# Fitting a nanobody to the valyl-tRNA synthetase modifier

A phenylalanine juts from a helix of the valyl-tRNA synthetase modifier, among hydrophobic, polar and charged neighbors. This surface is the target for a ranked series of nanobody variants, each made from the best design so far and compared with it. All structures and outcomes here come from computation, not measurement.

Target sequence: MKKLLPLAFLLTASFVTHSADTNDKHCRDVNKLAENVMLFRQEGVSVVRQMEMIESIKPSRDFKRLMEMMVEEAYKEPKFGSEEYKAEAITEFANNWYIQCKQANRNK

Starting nanobody: QWQLVESGGGLVQAGGSLRLSCTASGFAVSEVHFGWYRQTAGNEREWVAFITDISLTNYADSVKGRFTISRDNAKNTVYLQMNSLKPEDTAVYYCAAINIVGGRRYRYWGQGTPVTVSS

Residues are numbered sequentially along each chain, not by an antibody scheme. CDR1, CDR2 and CDR3 are the binder's variable loops.

## Design 1

Would you expect mutating isoleucine 100 to lysine to help this binder engage the target?

Result: No, predicted engagement seems unaffected. In CDR3, Ile100 rests against the target's Ile90, whereas lysine finds no lasting partner. Elsewhere, binder Arg105 picks up Ile90 and binder Tyr37 gains a hydrogen bond to target Glu43, which may offset the loss. The starting design remains the best so far.

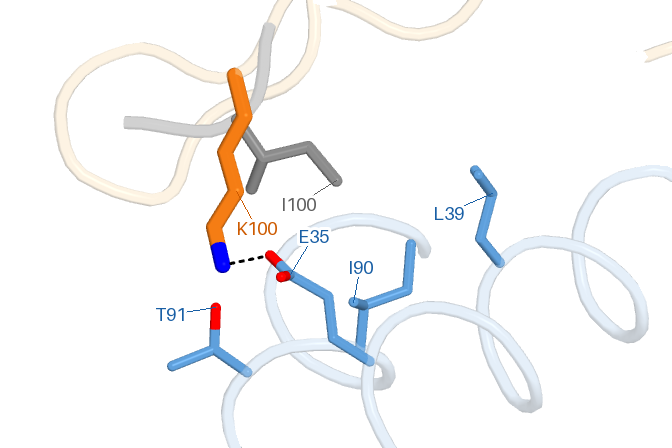
Isoleucine 100 (gray) to lysine (orange), with target Glu35, Leu39, Ile90 and Thr91 in blue. The close-ups each come from a single predicted structure, whose polar contacts are dashed; only those that persist from model to model count as bonds in the text.

## Design 2

True or false: mutating threonine 52 to leucine strengthens predicted binding.

Result: False; predicted binding gets much weaker. Thr52, in CDR2, hydrogen bonds to the target's Asn36 and nestles against both it and Phe40. With leucine, the binder cannot be placed reliably. Leucine is bulkier and has no hydroxyl, so it probably suits this snug, partly polar spot poorly.

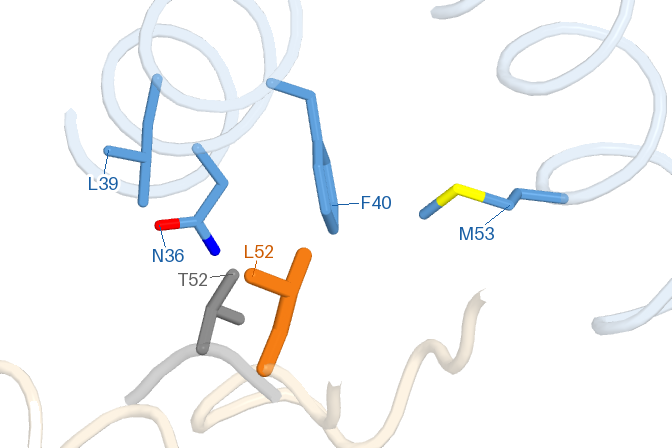
Threonine 52 to leucine, with target Asn36, Leu39, Phe40 and Met53.

## Design 3

Does the isoleucine 54 to proline variant show enhanced predicted affinity over the best design so far?

Result: No, it is predicted to be greatly diminished. Ile54 of CDR2 lies along the target's Lys32 and Asn36, and the proline variant yields no trustworthy model of the complex. Proline has less reach and restricts the backbone, either of which could unsettle the loop's fit against the helix.

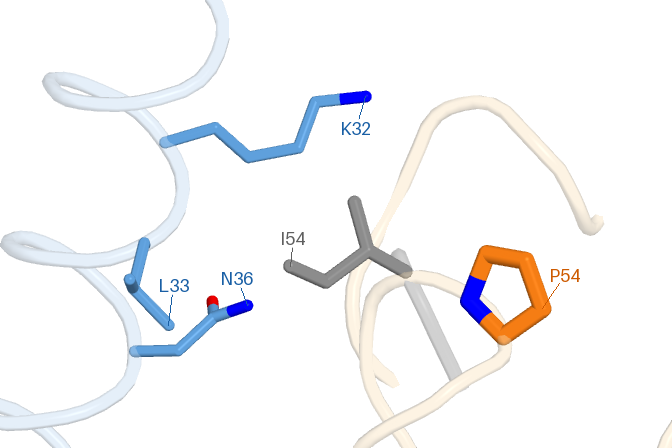
Isoleucine 54 to proline, with target Lys32, Leu33 and Asn36.

## Design 4

Does mutating asparagine 58 to isoleucine affect how the binder holds the target?

Result: It seems to: predicted binding improves. Asn58, in CDR2, sets a polar amide against the target's hydrophobic Phe40 and Val45. Isoleucine, probably a better chemical match, keeps those contacts and reaches target Arg49 and Gln50. In the binder's framework, Tyr37 gains a hydrogen bond to target Glu43, and Lys64 a salt bridge to target Glu52. This becomes the best design so far.

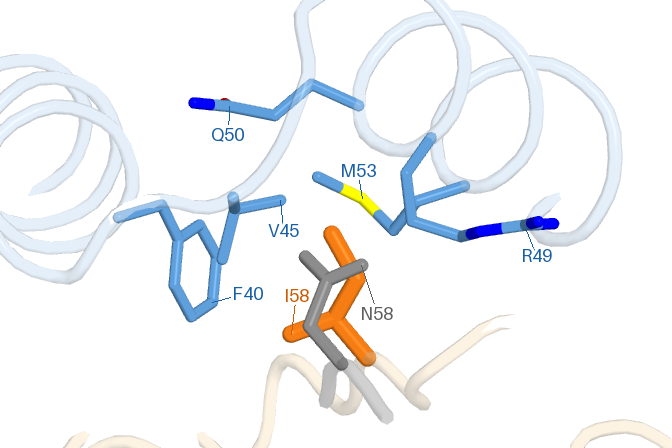
Asparagine 58 to isoleucine, with target Phe40, Val45, Arg49, Gln50 and Met53.

## Design 5

Can you tell whether mutating isoleucine 58 to alanine improves or worsens binding?

Result: It worsens predicted binding sharply. Alanine still meets the target's Phe40 and Val45 but falls short of Arg49 and Gln50. A methyl group likely covers too little of this patch, and a salt bridge gained between binder Arg107 and target Glu83 does not make up the difference. Ile58 stays.

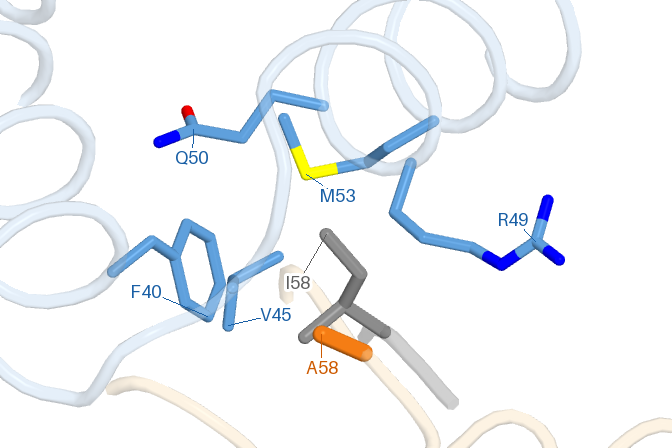
Isoleucine 58 to alanine, with target Phe40, Val45, Arg49, Gln50 and Met53.

## Design 6

Any binding penalty from mutating isoleucine 54 to leucine?

Result: None is predicted, and no bonus either. Leucine leans on the target's Lys32 and Asn36 as isoleucine does, although binder Ile58 loses touch with target Arg49. A hydrophobic side chain of the same size apparently does the same job despite different branching. The best design so far keeps Ile54.

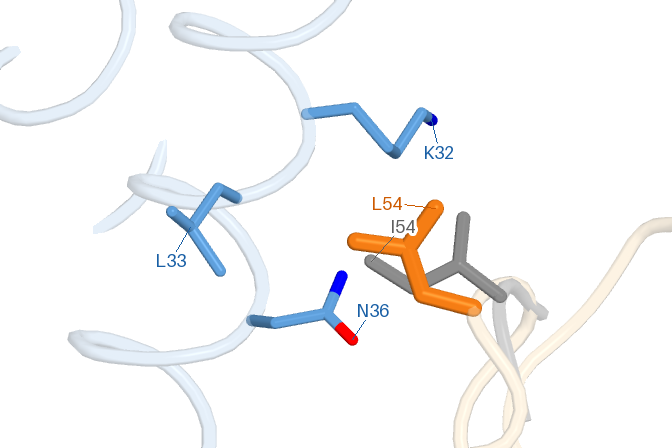
Isoleucine 54 to leucine, with target Lys32, Leu33 and Asn36.

## Design 7

Would you expect mutating leucine 56 to serine to help this binder engage the target?

Result: No, it is expected to hinder engagement severely. Leu56, in CDR2, spans the target's Asn36, Phe40 and Met53. With serine, the binder's position becomes uncertain. A small polar side chain presumably cannot shield the aromatic ring and the methionine from water as leucine does.

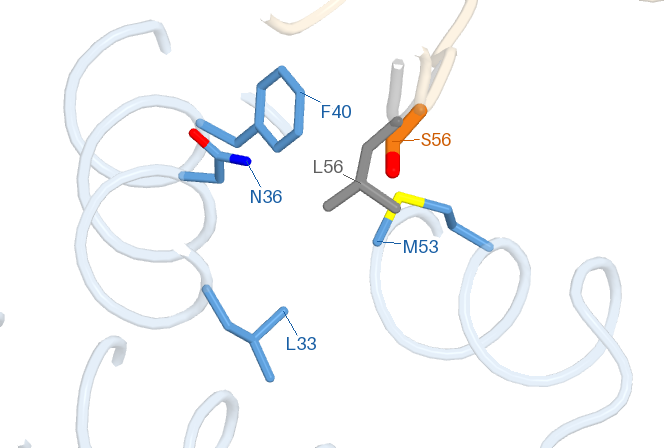
Leucine 56 to serine, with target Leu33, Asn36, Phe40 and Met53.

## Design 8

True or false: mutating aspartate 53 to tyrosine strengthens predicted binding.

Result: False; computed binding is far weaker. Asp53, in CDR2, forms a salt bridge with the target's Lys32 and a hydrogen bond with Asn36, though it sits near the like-charged Glu35. The tyrosine variant has no dependable placement. Giving up the salt bridge and adding a large ring probably costs more than relieving the repulsion saves.

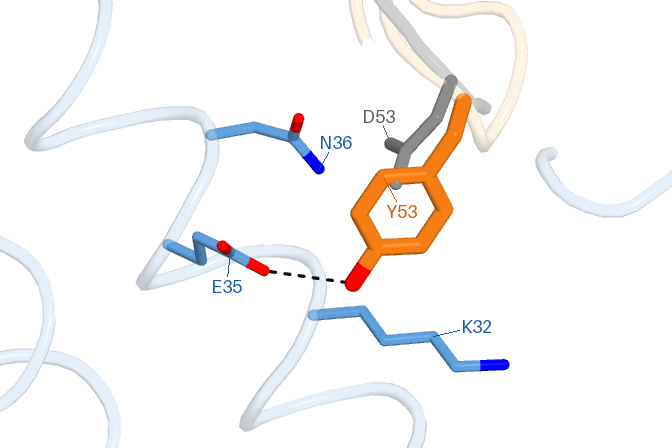
Aspartate 53 to tyrosine, with target Lys32, Glu35 and Asn36.

## Design 9

Does the isoleucine 54 to alanine variant show enhanced predicted affinity over the best design so far?

Result: No, modelled affinity is much diminished. Isoleucine covers the target's Lys32 and Asn36, while alanine leaves no convincing bound arrangement. Since leucine is tolerated and both proline and alanine fare badly, the position seems to need enough hydrocarbon to lie along those target side chains.

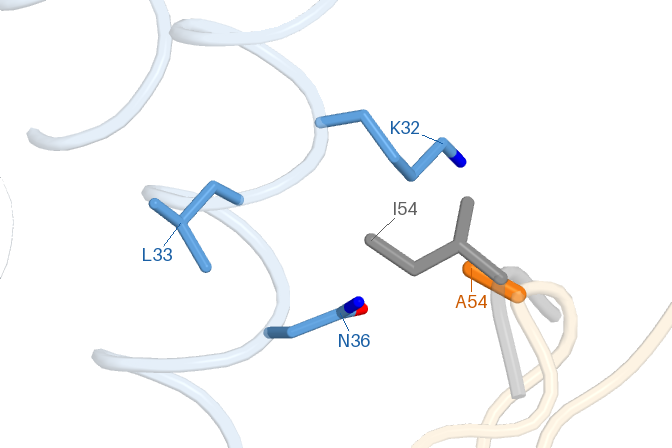
Isoleucine 54 to alanine, with target Lys32, Leu33 and Asn36.

## Design 10

Does mutating isoleucine 58 to valine affect how the binder holds the target?

Result: It seems to: modelled binding improves. Valine stays against the target's Phe40 and Val45, and trades Arg49 and Gln50 for Met53, so its partners are now all hydrophobic. It may fill this spot better than alanine, more neatly than isoleucine and without asparagine's polarity. Val58 is carried forward.

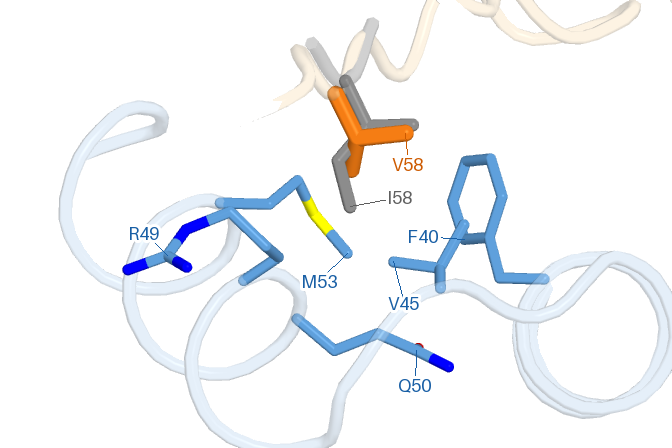
Isoleucine 58 to valine, with target Phe40, Val45, Arg49, Gln50 and Met53.

## Design 11

Can you tell whether mutating arginine 105 to leucine improves or worsens binding?

Result: It improves predicted binding greatly. Arg105, in CDR3, forms salt bridges with the target's Glu43 and Glu83 and touches Ala87, but also presses against the positive Lys86. Leucine keeps only the Ala87 contact.

The salt bridges may be worth less than the cost of holding a charge beside Lys86, particularly as binder Arg107 can serve the same glutamates. The contacts explain this only partly, since Arg107 now comes near Lys86 itself. Leu105 joins Val58 in the best design so far.

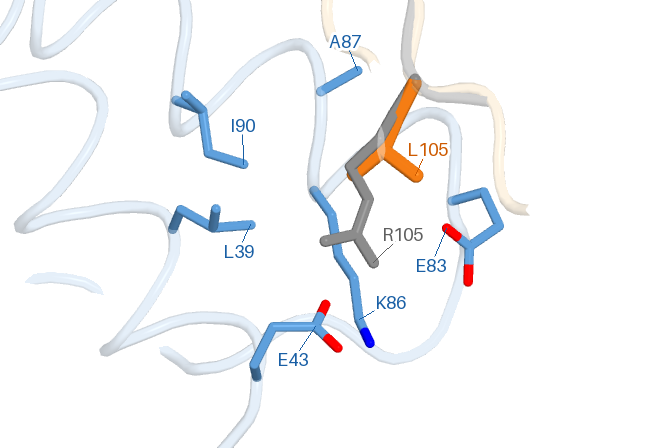
Arginine 105 to leucine, with target Glu43, Glu83, Lys86 and Ala87.

## Design 12

Any binding penalty from mutating isoleucine 98 to tyrosine?

Result: Yes, a large predicted penalty. Ile98, in CDR3, only grazes the target's Leu39 and Glu43, while tyrosine sits directly against Glu43. The added contact does not itself explain the loss, though the ring may crowd the glutamate or cut it off from water.

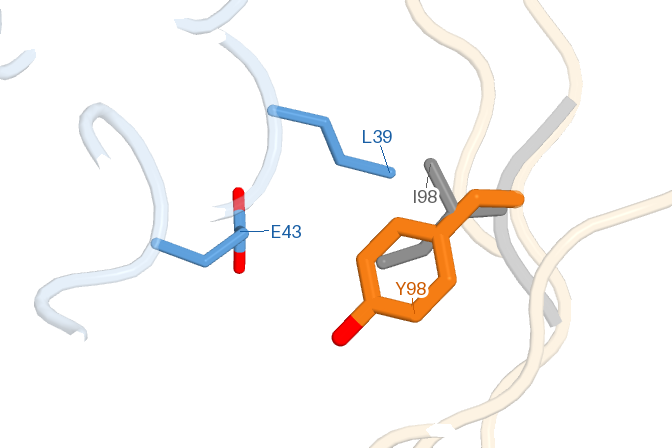
Isoleucine 98 to tyrosine, with target Leu39 and Glu43.

## Design 13

Would you expect mutating threonine 52 to glutamine to help this binder engage the target?

Result: No, it is predicted to hinder engagement badly. Glutamine preserves threonine's hydrogen bond to target Asn36 and its contact with Phe40. However, the binder's neighboring Asp53 loses its own hydrogen bond to Asn36 and its close fit against target Lys32. The longer side chain probably displaces the loop, and gains elsewhere, including a hydrogen bond from binder His33 to Asn36, do not compensate.

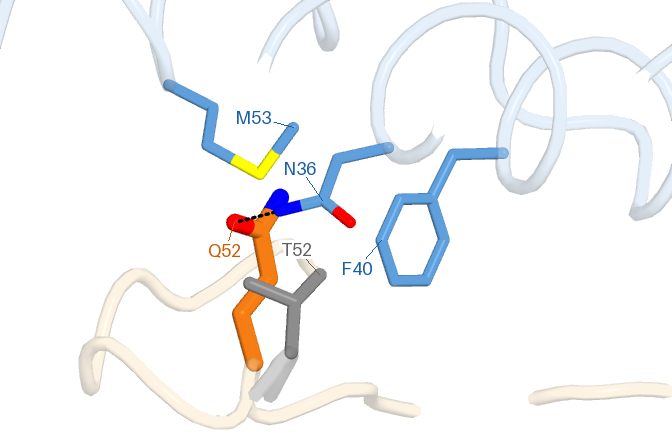
Threonine 52 to glutamine, with target Asn36, Phe40 and Met53.

## Design 14

True or false: mutating arginine 107 to asparagine strengthens predicted binding.

Result: False; predicted binding drops steeply. Arg107, in CDR3, makes salt bridges with the target's Glu43 and Glu83. Asparagine avoids the repulsion from target Lys86 but manages only a hydrogen bond to Glu83. With leucine at binder position 105, these glutamates likely depend on Arg107 for a countercharge.

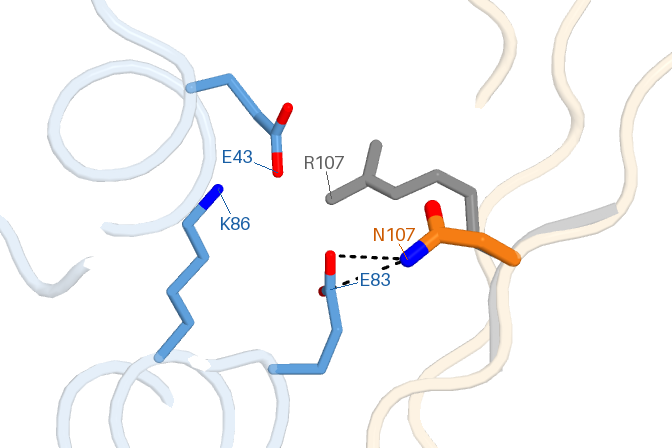
Arginine 107 to asparagine, with target Glu43, Glu83 and Lys86.

## Design 15

Does the arginine 104 to lysine variant show enhanced predicted affinity over the best design so far?

Result: No, computed affinity is comparable. Either side chain at this CDR3 position merely brushes the target's Ala87. Exchanging positive residues at the fringe plausibly changes little, and Arg104 is retained.

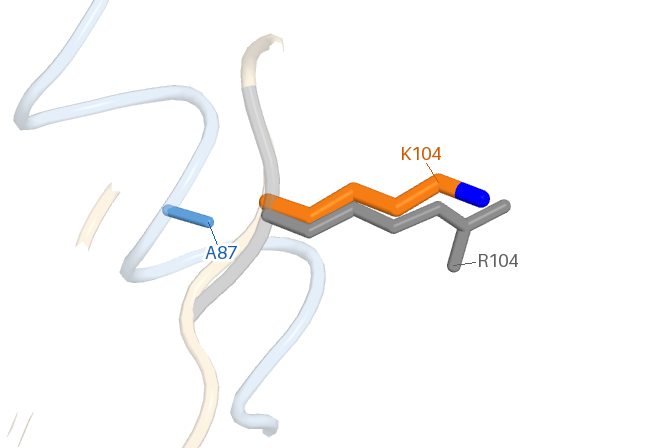
Arginine 104 to lysine, with target Ala87.

## Design 16

Does mutating threonine 52 to glutamate affect how the binder holds the target?

Result: It seems to: predicted binding weakens greatly. Glutamate still touches the target's Asn36 and Phe40 but lacks threonine's hydrogen bond. As with glutamine, binder Asp53 loses its hydrogen bond to Asn36 and its packing against target Lys32. Hydrophobic, polar and charged replacements all suffer here, which points to their larger size as the shared problem.

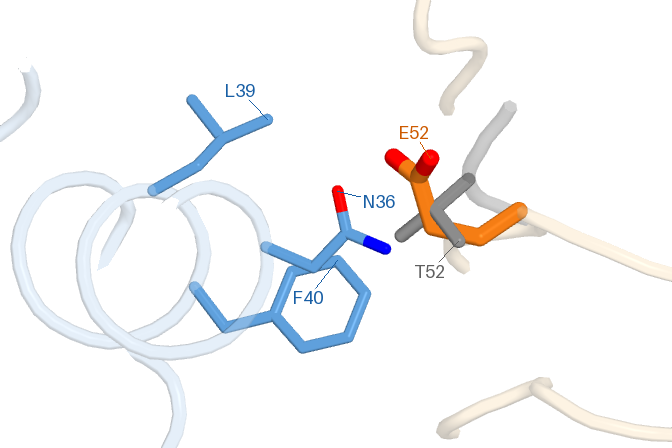
Threonine 52 to glutamate, with target Asn36, Leu39 and Phe40.

## Design 17

Can you tell whether mutating threonine 57 to proline improves or worsens binding?

Result: It worsens predicted binding. Both residues only skim the target's Met53, so the contacts offer no explanation. Proline may strain the CDR2 backbone between Leu56 and Val58. Thr57 stays.

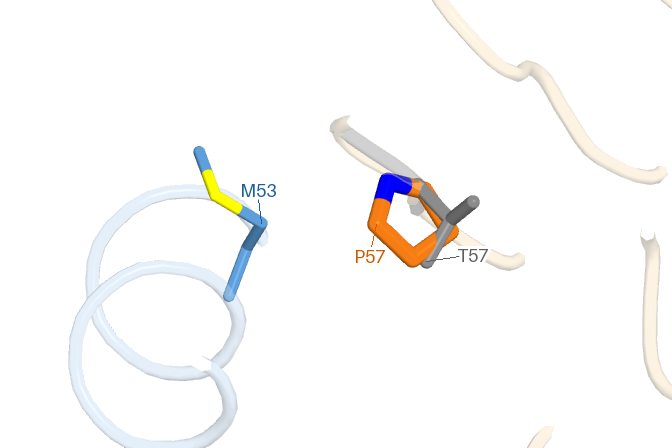
Threonine 57 to proline, with target Met53.

## The overall best design

Design 11 ranks highest, with predicted binding far better than the start. It carries asparagine 58 to valine and arginine 105 to leucine.

Final sequence: QWQLVESGGGLVQAGGSLRLSCTASGFAVSEVHFGWYRQTAGNEREWVAFITDISLTVYADSVKGRFTISRDNAKNTVYLQMNSLKPEDTAVYYCAAINIVGGRLYRYWGQGTPVTVSS

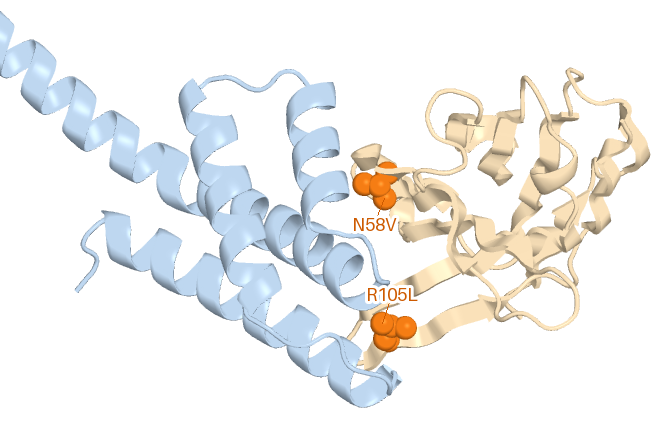
The final complex, with the target pale blue, the binder pale orange and its mutated side chains, Val58 and Leu105, as orange spheres.

## What this target wants from a binder

The predictions favor an interface built on CDR2. Around the target's Phe40, Val45 and Met53, they prefer medium-sized hydrophobic side chains: leucine at binder position 56, and valine ahead of isoleucine at 58. Facing target Lys32 and Asn36, they favor a compact, hydrogen-bonding threonine at 52, aspartate at 53, and isoleucine or leucine at 54. The framework's Trp47 and Phe50 add hydrophobic contact, and its Asp61 and Lys64 pair with target Arg49 and Glu52, though no mutation tests these.

In CDR3, the favored arrangement is a positive Arg107 for target Glu43 and Glu83, with an uncharged Leu105 against target Ala87. Binder positions 100 and 104 accept lysine without predicted gain.

The predictions argue against larger side chains at binder position 52, tyrosine at 53 or 98, very small residues at 54, 56 or 58, and proline at 54 or 57. They also disfavor arginine at 105, beside the target's Lys86, and, once that charge is gone, removing the one at 107.